# Designing an antibody Fv against SdhE

The site on SdhE, a FAD assembly factor from a Betaproteobacteria bacterium, posed a problem of mixed chemistry. A binder had to accommodate an arginine-rich stretch surrounding a tryptophan, along with nearby leucines and aspartates, across both helices and loops. All structures and outcomes described here were computed, and none came from an experiment.

Target: MVTHTELNRMRWRCRRGMLENDLILTRFLDLRGEGITDQEVVALDRLLGLSDNELWDLLAGRQEPVDVAVKPLLDALRAI

Starting Fv: VH: EVQLVESGGGLVQPGGSLRLSCAASEFNFSNYQMSWVRQAPGKGLEWVSVIGTLGQTDYADSVKGRFTISRDNSKNTLYLQMNSLRAEDTGVYYCARHKGQTIDYWGQGTLVTVSS VL: DIQMTQSPSSLSASVGDRVTITCQASQDIDNKLNWYQQKPGKAPKLLIFDATKLHTGVPSRFSASGSGTDFTFTISSLQPEDIATYYCHQSFDPPLTFGQGTRLEIK

In silico complex, binder last:
């Protein structure tokens, strides 16, 4: 569980400049709201460490993650 | 080239209201986050508010609850509704475009004076 | 909130001098630090983004470095047209705070 303030900061960090990624991440955060799990926050931080092109390749299904710990979050993002 | 033109500034008494507009042209307005940034006379820059491409907003604490940022993508226009104005709100208000998270272009500014 | 502290607050230098301005963030902001130039009566202009990258059309005498909390902005050889106030700005987390500014004058 995250606070409202923590969620808003995550929303800012997800608005990175590549529209396709930004829309998916924004929609995910809207659906989860303050109910985002700690495991999802950690996985999101790892995905946000990728370049926009690397993240898009994962979201579009063109590549699979090396780090299996992000897979549950990635599956949820791909379903959006 | 990117153009941002602010309007709506003027003289207003404390407790009053103003609505600022920023007309955007020469870029696809709906794809960019937009900010208002202000500058009191002889002072530094102060970020006021940002609006995302899907209408997400953030505000500086000094204006939260009094100011409302909004956009109309069909008119390529950014707005700032300013209510309950105070003397410390006096300054030049700049419309600013974000490329991603970075402000990359600014308008010329519009002056707001809050004085009895 | 992230506080941005610039040093010095004002500075006088001669044409051709190397000028250095520093900016310190109250917490780690990665590379989300930008530098702006504002000439009297004008709107600010972006010079440097993401801590080190020159914006299009910015002369190569401008450079910057740093990450985390400590950032440096340099003019390698000061020109008369560089008279301005310079601001650092963090775009890491809202509120998207500016430093207090550094006013640069020519001796």
């Amino acid at each position: 569980m995250v606070t409202h303030t923590e969620l808003n900061r995550m929303r800012w960090r997800c608005r990175r400049g590549m529209l396709e990624n930004d829309l998916i991440l924004t929609r995910f955060l809207d659906l989860r709201g303050e109910g985002i799990t700690d495991q999802e926050v950690v996985a999101l931080d790892r995905l946000l460490g990728l370049s926009d092109n690397e993240l898009w390749d994962l979201l579009a299904g063109r590549q699979e993650p090396v780090d299996v710990a992000v897979k549950p979050l990635l599956d949820a993002l791909r379903a959006i | 080239e990117v153009q941002l033109v602010e309007s709506g500034g003027g003289l207003v008494q404390p407790g009053g209201s103003l609505r600022l507009s920023c007309a955007a042209s020469e870029f696809n307005f709906s794809n960019y986050q937009m900010s208002w940034v202000r500058q009191a006379p002889g002072k530094g820059l102060e970020w006021v508010s940002v609006i995302g491409t899907l209408g997400q907003t953030d505000y500086a604490d000094s204006v939260k609850g009094r100011f409302t940022i909004s956009r109309d993508n069909s008119k390529n226009t950014l707005y700032l509704q300013m209510n309950s104005l105070r003397a410390e709100d006096t300054g030049v208000y700049y419309c600013a475009r974000h490329k991603g998270q970075t402000i990359d272009y600014w308008g010329q500014g519009t002056l707001v004076t809050v004085s009895s | 909130d992230i506080q941005m502290t610039q040093s010095p607050s004002s500075l006088s230098a001669s044409v051709g001098d190397r000028v250095t301005i520093t900016c310190q963030a109250s917490q780690d902001i990665d590379n989300k630090l930008n530098w702006y130039q504002q000439k009297p009566g004008k709107a600010p202009k972006l010079l440097i983004f993401d801590a080190t990258k020159l914006h299009t059309g910015v002369p190569s005498r401008f450079s910057a470095s740093g990450s985390g909390t400590d950032f440096t902005f340099t003019i390698s050889s000061l020109q008369p047209e560089d008279i301005a106030t310079y601001y650092c700005h963090q775009s890491f987390d809202p509120p998207l705070t500016f430093g207090q500014g550094t006013r640069l004058e020519i001796k």

Numbering is sequential along each chain rather than by an antibody scheme. Binder residues are marked heavy or light, and all others belong to the target.

At the start, heavy Gln101 and light Ser91, Phe92, Pro94 and Leu96 surrounded Trp12. Heavy Gln33, Gln56 and Asp58 met Arg15, and heavy Leu54 lay against Leu23 and Thr26. Each mutant was made from, and compared with, the working design, meaning the best one up to that point.

## 1. Heavy 100 and light 30

With heavy Gly100→Arg and light Asp30→Glu, the mutant ranked better and became the working design. In CDR-H3, the glycine had only grazed Arg16 and Gly17. The arginine lay along Arg16, despite their like charges, and formed a salt bridge with Asp52. Light 30 made no lasting contact either way, so the arginine was the likelier contributor, though this pair could not establish that.

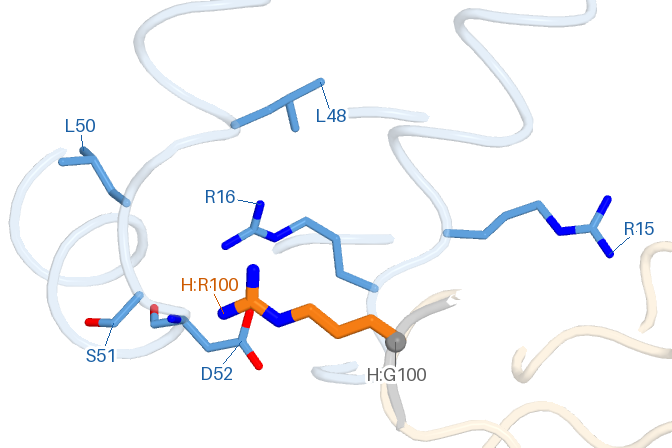
Heavy Gly100→Arg near Arg16 and Asp52, with the old binder laid onto the new pose, the old side chain gray, the new one orange and target residues blue. Here and below, any dashes link polar atoms that lie close in one sampled model; the discussion ignores those that don't recur across predictions.

## 2. Heavy 52 and 54

Heavy Gly52→Pro with heavy Leu54→Ile was predicted to be very harmful. Within CDR-H2, the proline pressed on Arg15, while the isoleucine kept Asp22 and Leu23 but lost Leu19 and Thr26. Proline may have forbidden a backbone shape that glycine allowed, but the two changes were not separated.

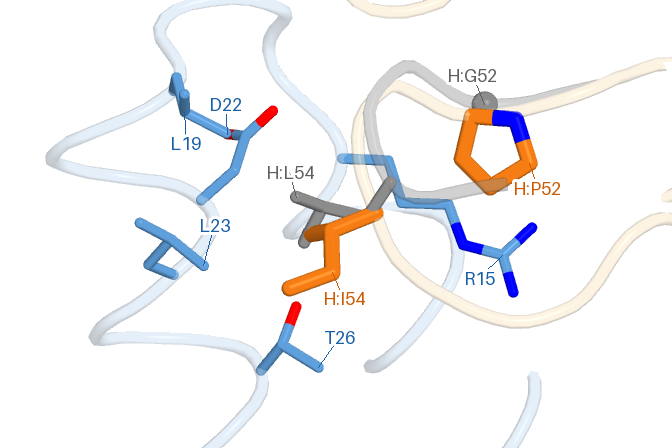
Heavy Gly52→Pro and Leu54→Ile with Arg15, Leu19, Asp22, Leu23 and Thr26.

## 3. Light 92

Light Phe92→Tyr improved the modelled interface and was carried forward. In the working design, this CDR-L3 phenylalanine had simply rested on Arg9. Tyrosine kept that contact and made backbone hydrogen bonds with Arg9 and Trp12, while light Glu30 gained a salt bridge to Arg9. The gain may have come from the light chain settling better against this helix.

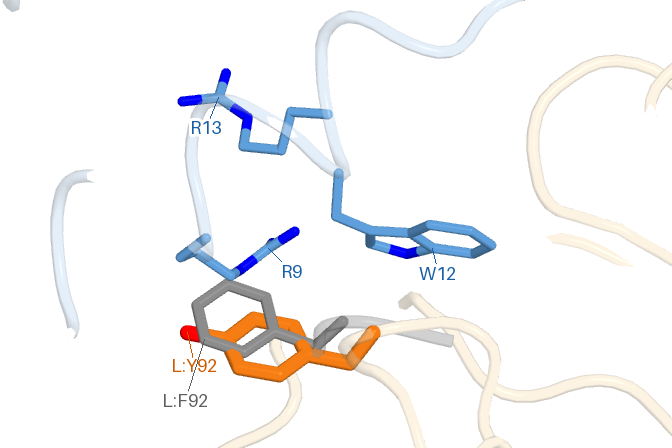
Light Phe92→Tyr beside Arg9, Trp12 and Arg13.

## 4. Heavy 33 and light 92

The mutant carrying heavy Gln33→Glu and light Tyr92→Gln ranked far worse. The original glutamine had hydrogen-bonded to Arg15, including its backbone, and the tyrosine had engaged Arg9 and Trp12. No reliable binding pose emerged, so the contacts could not explain the loss.

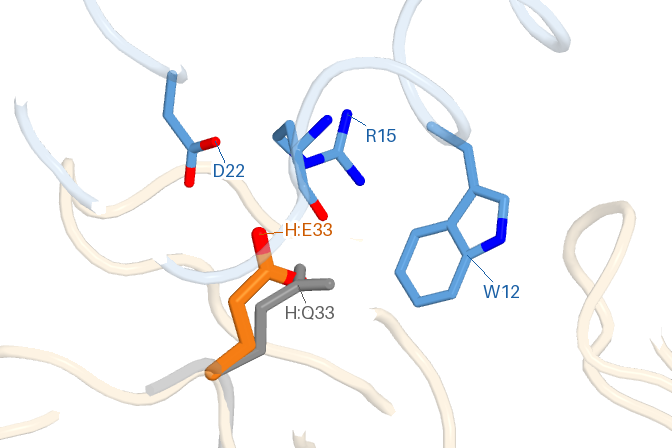
Heavy Gln33→Glu with Trp12, Arg15 and Asp22.

## 5. Heavy 53

Heavy Thr53→Ile was expected to give a stronger binder, and it joined the working design. Threonine had touched Gly17 and hydrogen-bonded to Asp22, whereas isoleucine packed against both. A larger nonpolar surface apparently outweighed the lost hydrogen bond.

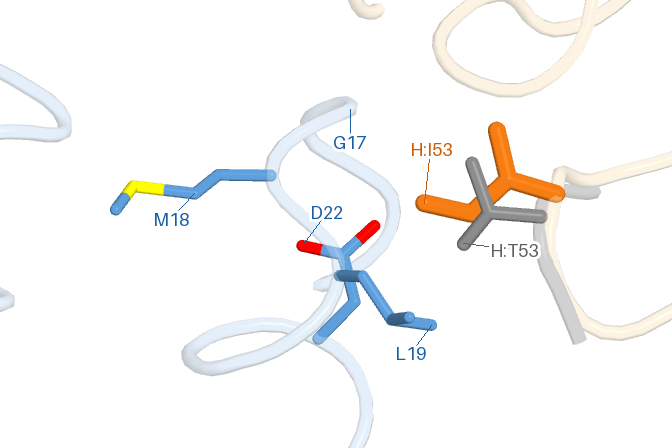
Heavy Thr53→Ile beside Gly17, Met18, Leu19 and Asp22.

## 6. Light 92 and 93

Under light Tyr92→Arg and light Asp93→Asn, the modelled interface deteriorated sharply. Both positions still touched Arg9, and the backbone bond to Trp12 survived. However, the pair added a positive charge and removed a negative one beside Arg9, making repulsion a plausible cause.

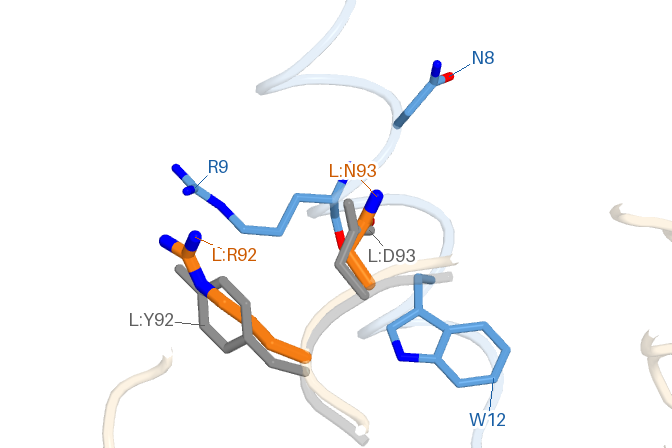
Light Tyr92→Arg and Asp93→Asn near Asn8, Arg9 and Trp12.

## 7. Heavy 53

Heavy Ile53→Pro ranked far worse. Where isoleucine had lain against Gly17 and Asp22, proline only brushed Leu19 and Asp22. Its compact ring probably left this spot underfilled and may also have constrained the loop.

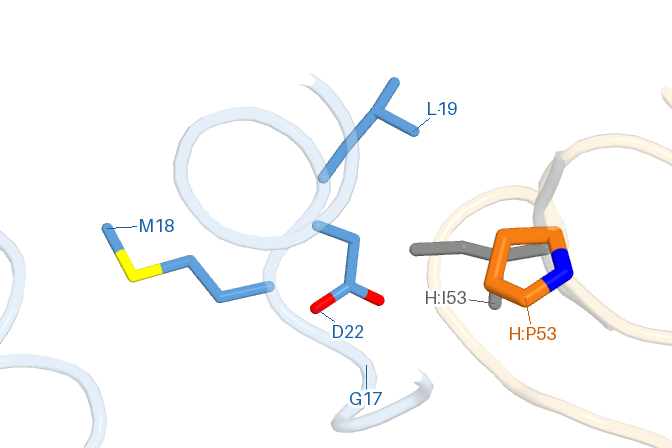
Heavy Ile53→Pro with Gly17, Leu19 and Asp22.

## 8. Heavy 31 and 100

Combining heavy Asn31→Lys with heavy Arg100→Ile was expected to give a weaker binder. Position 31, in CDR-H1, stayed at the fringe of Gly17. Isoleucine kept the contact with Arg16 but could not pair with Asp52. That missing salt bridge was a likely cost, although the lysine may have contributed.

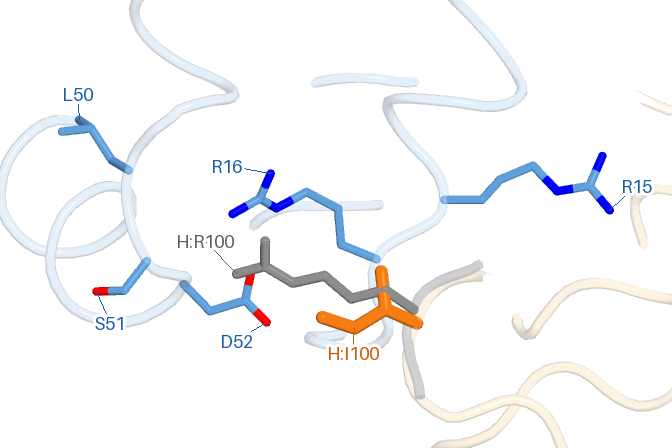
Heavy Arg100→Ile near Arg16 and Asp52.

## 9. Light 92

Light Tyr92→Met was predicted to be harmless, ranking about level, and tyrosine was retained. Methionine still lay against Arg9 but lacked the backbone bond to Trp12, while light Gln27 gained a hydrogen bond to Arg9. Neither the ring nor its hydroxyl therefore seemed essential.

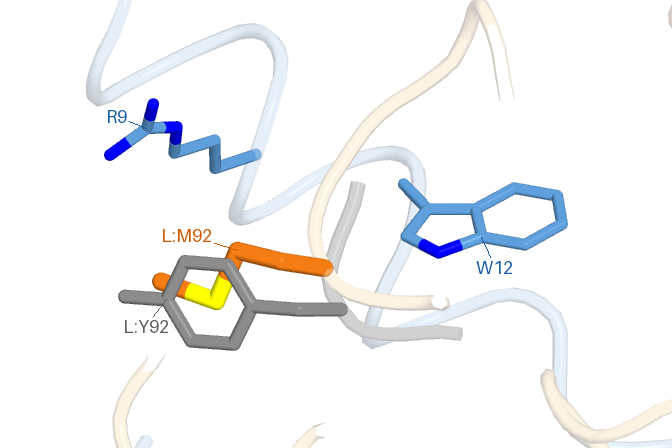
Light Tyr92→Met beside Arg9 and Trp12.

## 10. Heavy 100 and light 96

Heavy Arg100→Phe together with light Leu96→Phe ranked far worse. The changes removed the partner of Asp52 and enlarged a residue that had sat against Trp12. Crowding was possible, but the pose was too uncertain to interpret.

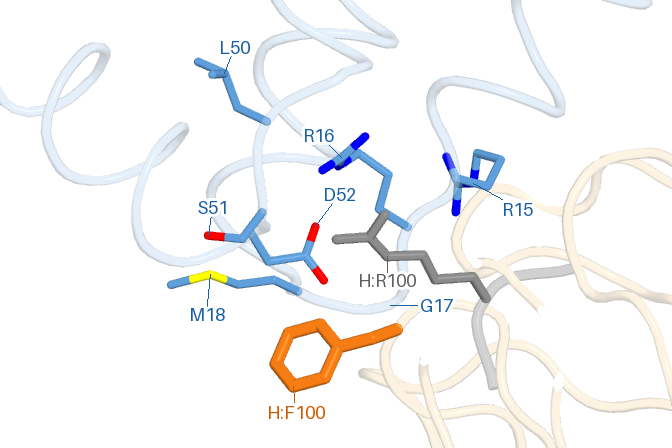
Heavy Arg100→Phe with Arg16, Gly17 and Asp52.

## 11. Heavy 54 and 100

Heavy Leu54→Arg and heavy Arg100→Tyr were predicted to be very harmful together. Arginine at 54 kept Leu23 and Thr26, lost Asp22 and formed a salt bridge with the target's Asp30. Tyrosine touched Arg16 and Asp52 and made a backbone-to-backbone hydrogen bond with Arg16. These additions apparently did not repay losing the Asp52 salt bridge, putting a charge beside Leu23, or both.

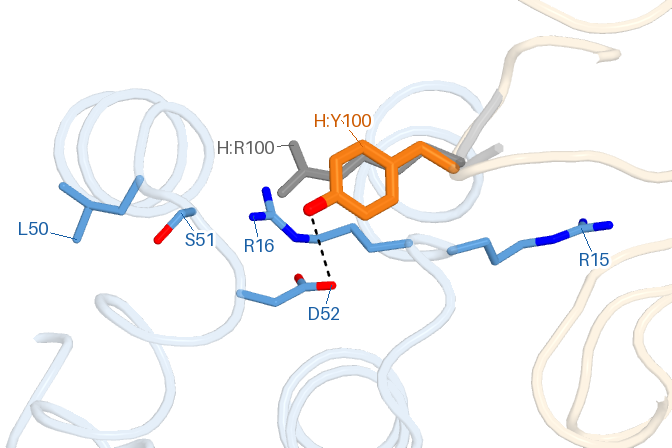
Heavy Arg100→Tyr near Arg16, Ser51 and Asp52.

## 12. Heavy 53 and 101

The modelled interface deteriorated with heavy Ile53→Ser and heavy Gln101→Asn. Serine hydrogen-bonded to the Gly17 backbone and touched Leu19, but left Asp22. Asparagine preserved the glutamine's bonds to the Trp12 and Arg15 backbones. Heavy Arg100 also lost its salt bridge, which, along with reduced bulk at 53, could account for the decline.

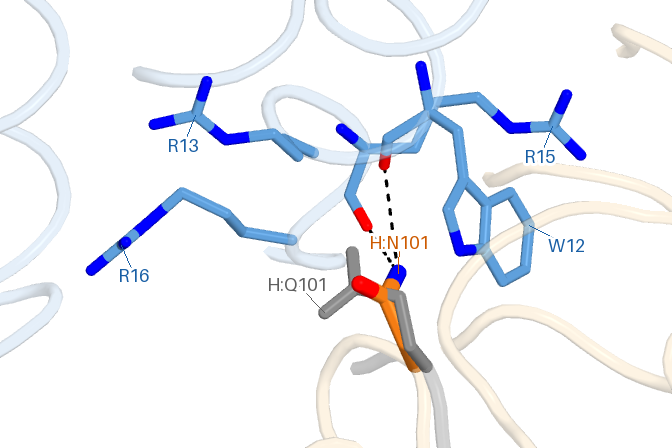
Heavy Gln101→Asn among Trp12, Arg13, Arg15 and Arg16.

## 13. Heavy 100

The reversion heavy Arg100→Gly was expected to give a much weaker binder. The Asp52 salt bridge and the packing on Arg16 disappeared, and heavy Ile53 and Leu54 both lost contact with Asp22. This change isolated the arginine's value and suggested that it also steadied the neighbouring loop's fit.

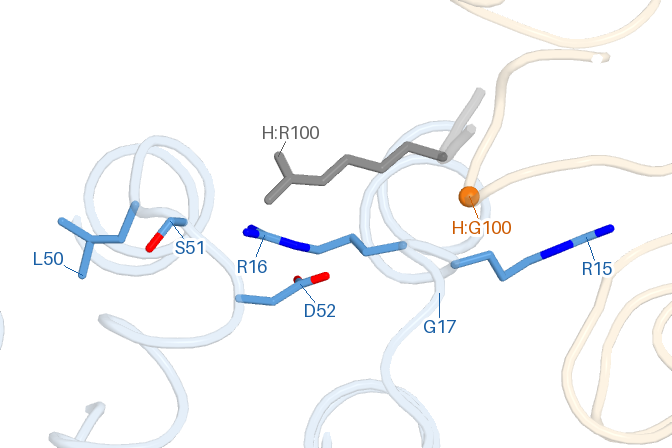
Heavy Arg100→Gly with Arg15, Arg16, Gly17 and Asp52.

## 14. Heavy 50 and 54

A mutant with heavy Val50→Leu and heavy Leu54→Ser ranked far worse. It added bulk near Trp12 and Arg15 and removed the nonpolar side chain covering Asp22, Leu23 and Thr26. Without a dependable pose, neither change could be singled out.

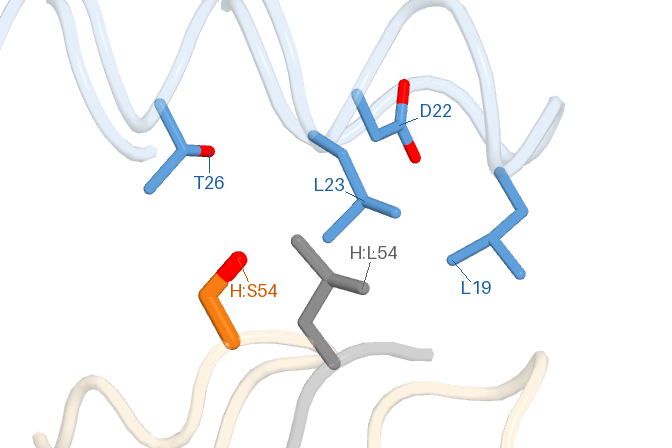
Heavy Leu54→Ser near Leu19, Asp22, Leu23 and Thr26.

## 15. Heavy 56 and 101

Heavy Gln56→Glu plus heavy Gln101→Leu made the modelled interface deteriorate badly. Glutamate rested on Arg15 as glutamine had, without forming a salt bridge. Leucine touched Trp12 and Arg13, but its side chain could not hydrogen-bond to the Trp12 and Arg15 backbones. Leaving those polar groups unpartnered was the likelier cost.

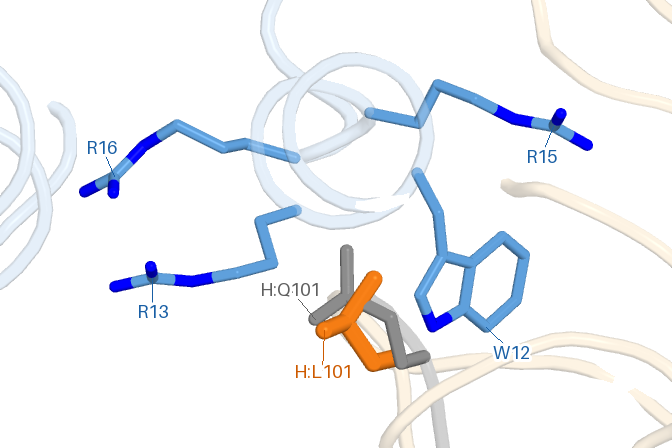
Heavy Gln101→Leu beside Trp12, Arg13 and Arg15.

## 16. Heavy 31

On its own, heavy Asn31→Tyr was predicted to be very harmful. Both residues made only glancing contact with Gly17, so the contacts offered no explanation.

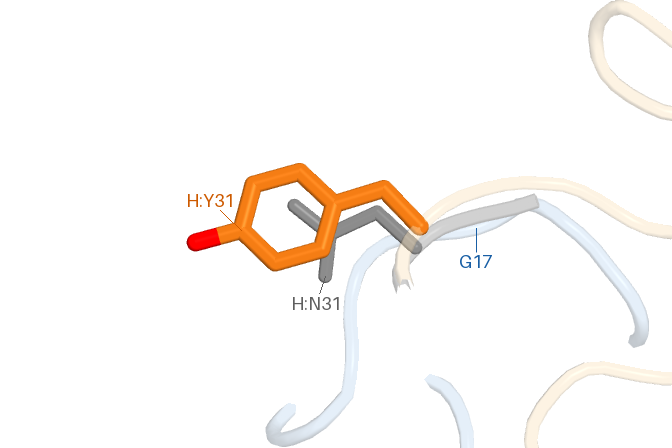
Heavy Asn31→Tyr near Gly17.

## 17. Heavy 50 and 51

With heavy Val50→Tyr and heavy Ile51→Val, the mutant ranked far worse and had no trustworthy pose. Both original residues had sat at the margin of Arg15, the valine also near Trp12. As in mutant 14, a larger residue at 50 may have lacked room, but neither mutant tested that alone.

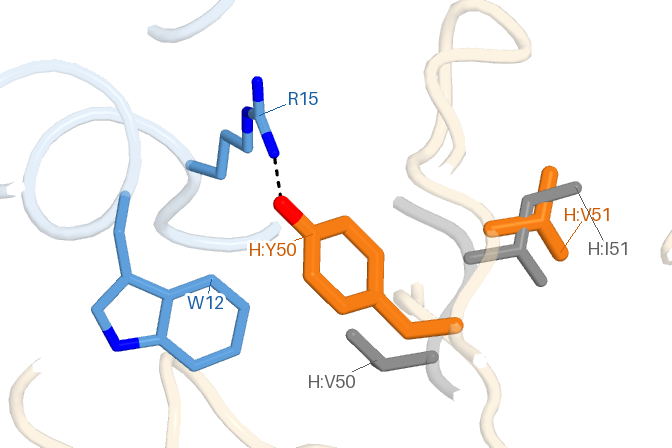
Heavy Val50→Tyr and Ile51→Val with Trp12 and Arg15.

## 18. Heavy 32 and 54

Heavy Tyr32→His with heavy Leu54→Ile was predicted to be helpful, and both were kept. Position 32 had no stable target contact before or after. Isoleucine held Leu23 and Thr26 but gave up Asp22, and heavy Gln33 gained contact with Trp12. These small shifts did not clearly explain the gain. They came with the same isoleucine as in mutant 2, which cast suspicion on that mutant's proline, although the backgrounds differed.

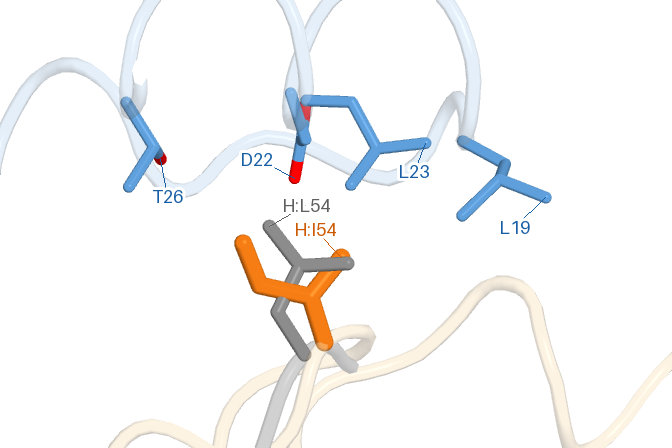
Heavy Leu54→Ile beside Asp22, Leu23 and Thr26.

## The final design

Mutant 18 was the best overall, ranking far better than the start, with a confidently predicted interface. It carried heavy Tyr32→His, Thr53→Ile, Leu54→Ile and Gly100→Arg, and light Asp30→Glu and Phe92→Tyr.

Final Fv: VH: EVQLVESGGGLVQPGGSLRLSCAASEFNFSNHQMSWVRQAPGKGLEWVSVIGIIGQTDYADSVKGRFTISRDNSKNTLYLQMNSLRAEDTGVYYCARHKRQTIDYWGQGTLVTVSS VL: DIQMTQSPSSLSASVGDRVTITCQASQDIENKLNWYQQKPGKAPKLLIFDATKLHTGVPSRFSASGSGTDFTFTISSLQPEDIATYYCHQSYDPPLTFGQGTRLEIK

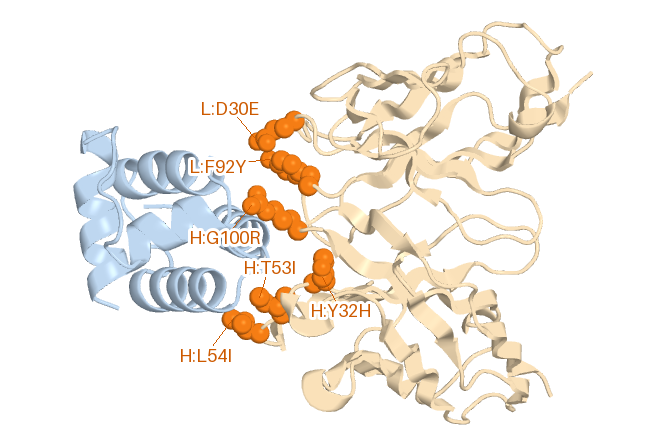
The final complex, with the target pale blue, the binder pale orange and side chains that differ from the start as orange spheres.

## What the target wants

The predictions favored arginine at heavy 100, long enough to run past Arg16 and pair with Asp52. They also favored branched nonpolar side chains at heavy 53 and 54, covering Gly17, Met18, Asp22, Leu23 and Thr26. Near Arg9, a large uncharged residue at light 92, tyrosine or methionine, did best, with acidic light Glu30 and Asp93 alongside.

The core stayed as it began. Heavy Gln101 offered an amide to the Trp12 and Arg15 backbones, heavy Gln33 and Asp58 bonded to Arg15, and light Ser91, Pro94 and Leu96 enclosed Trp12.

The clearest predicted liabilities were glycine at heavy 100, proline at heavy 53 and tyrosine at heavy 31. On the less certain evidence of paired changes, the predictions also disfavored positive charge beside Arg9, proline at heavy 52, extra bulk at heavy 50 or light 96, polar residues at heavy 54 and a nonpolar side chain at heavy 101.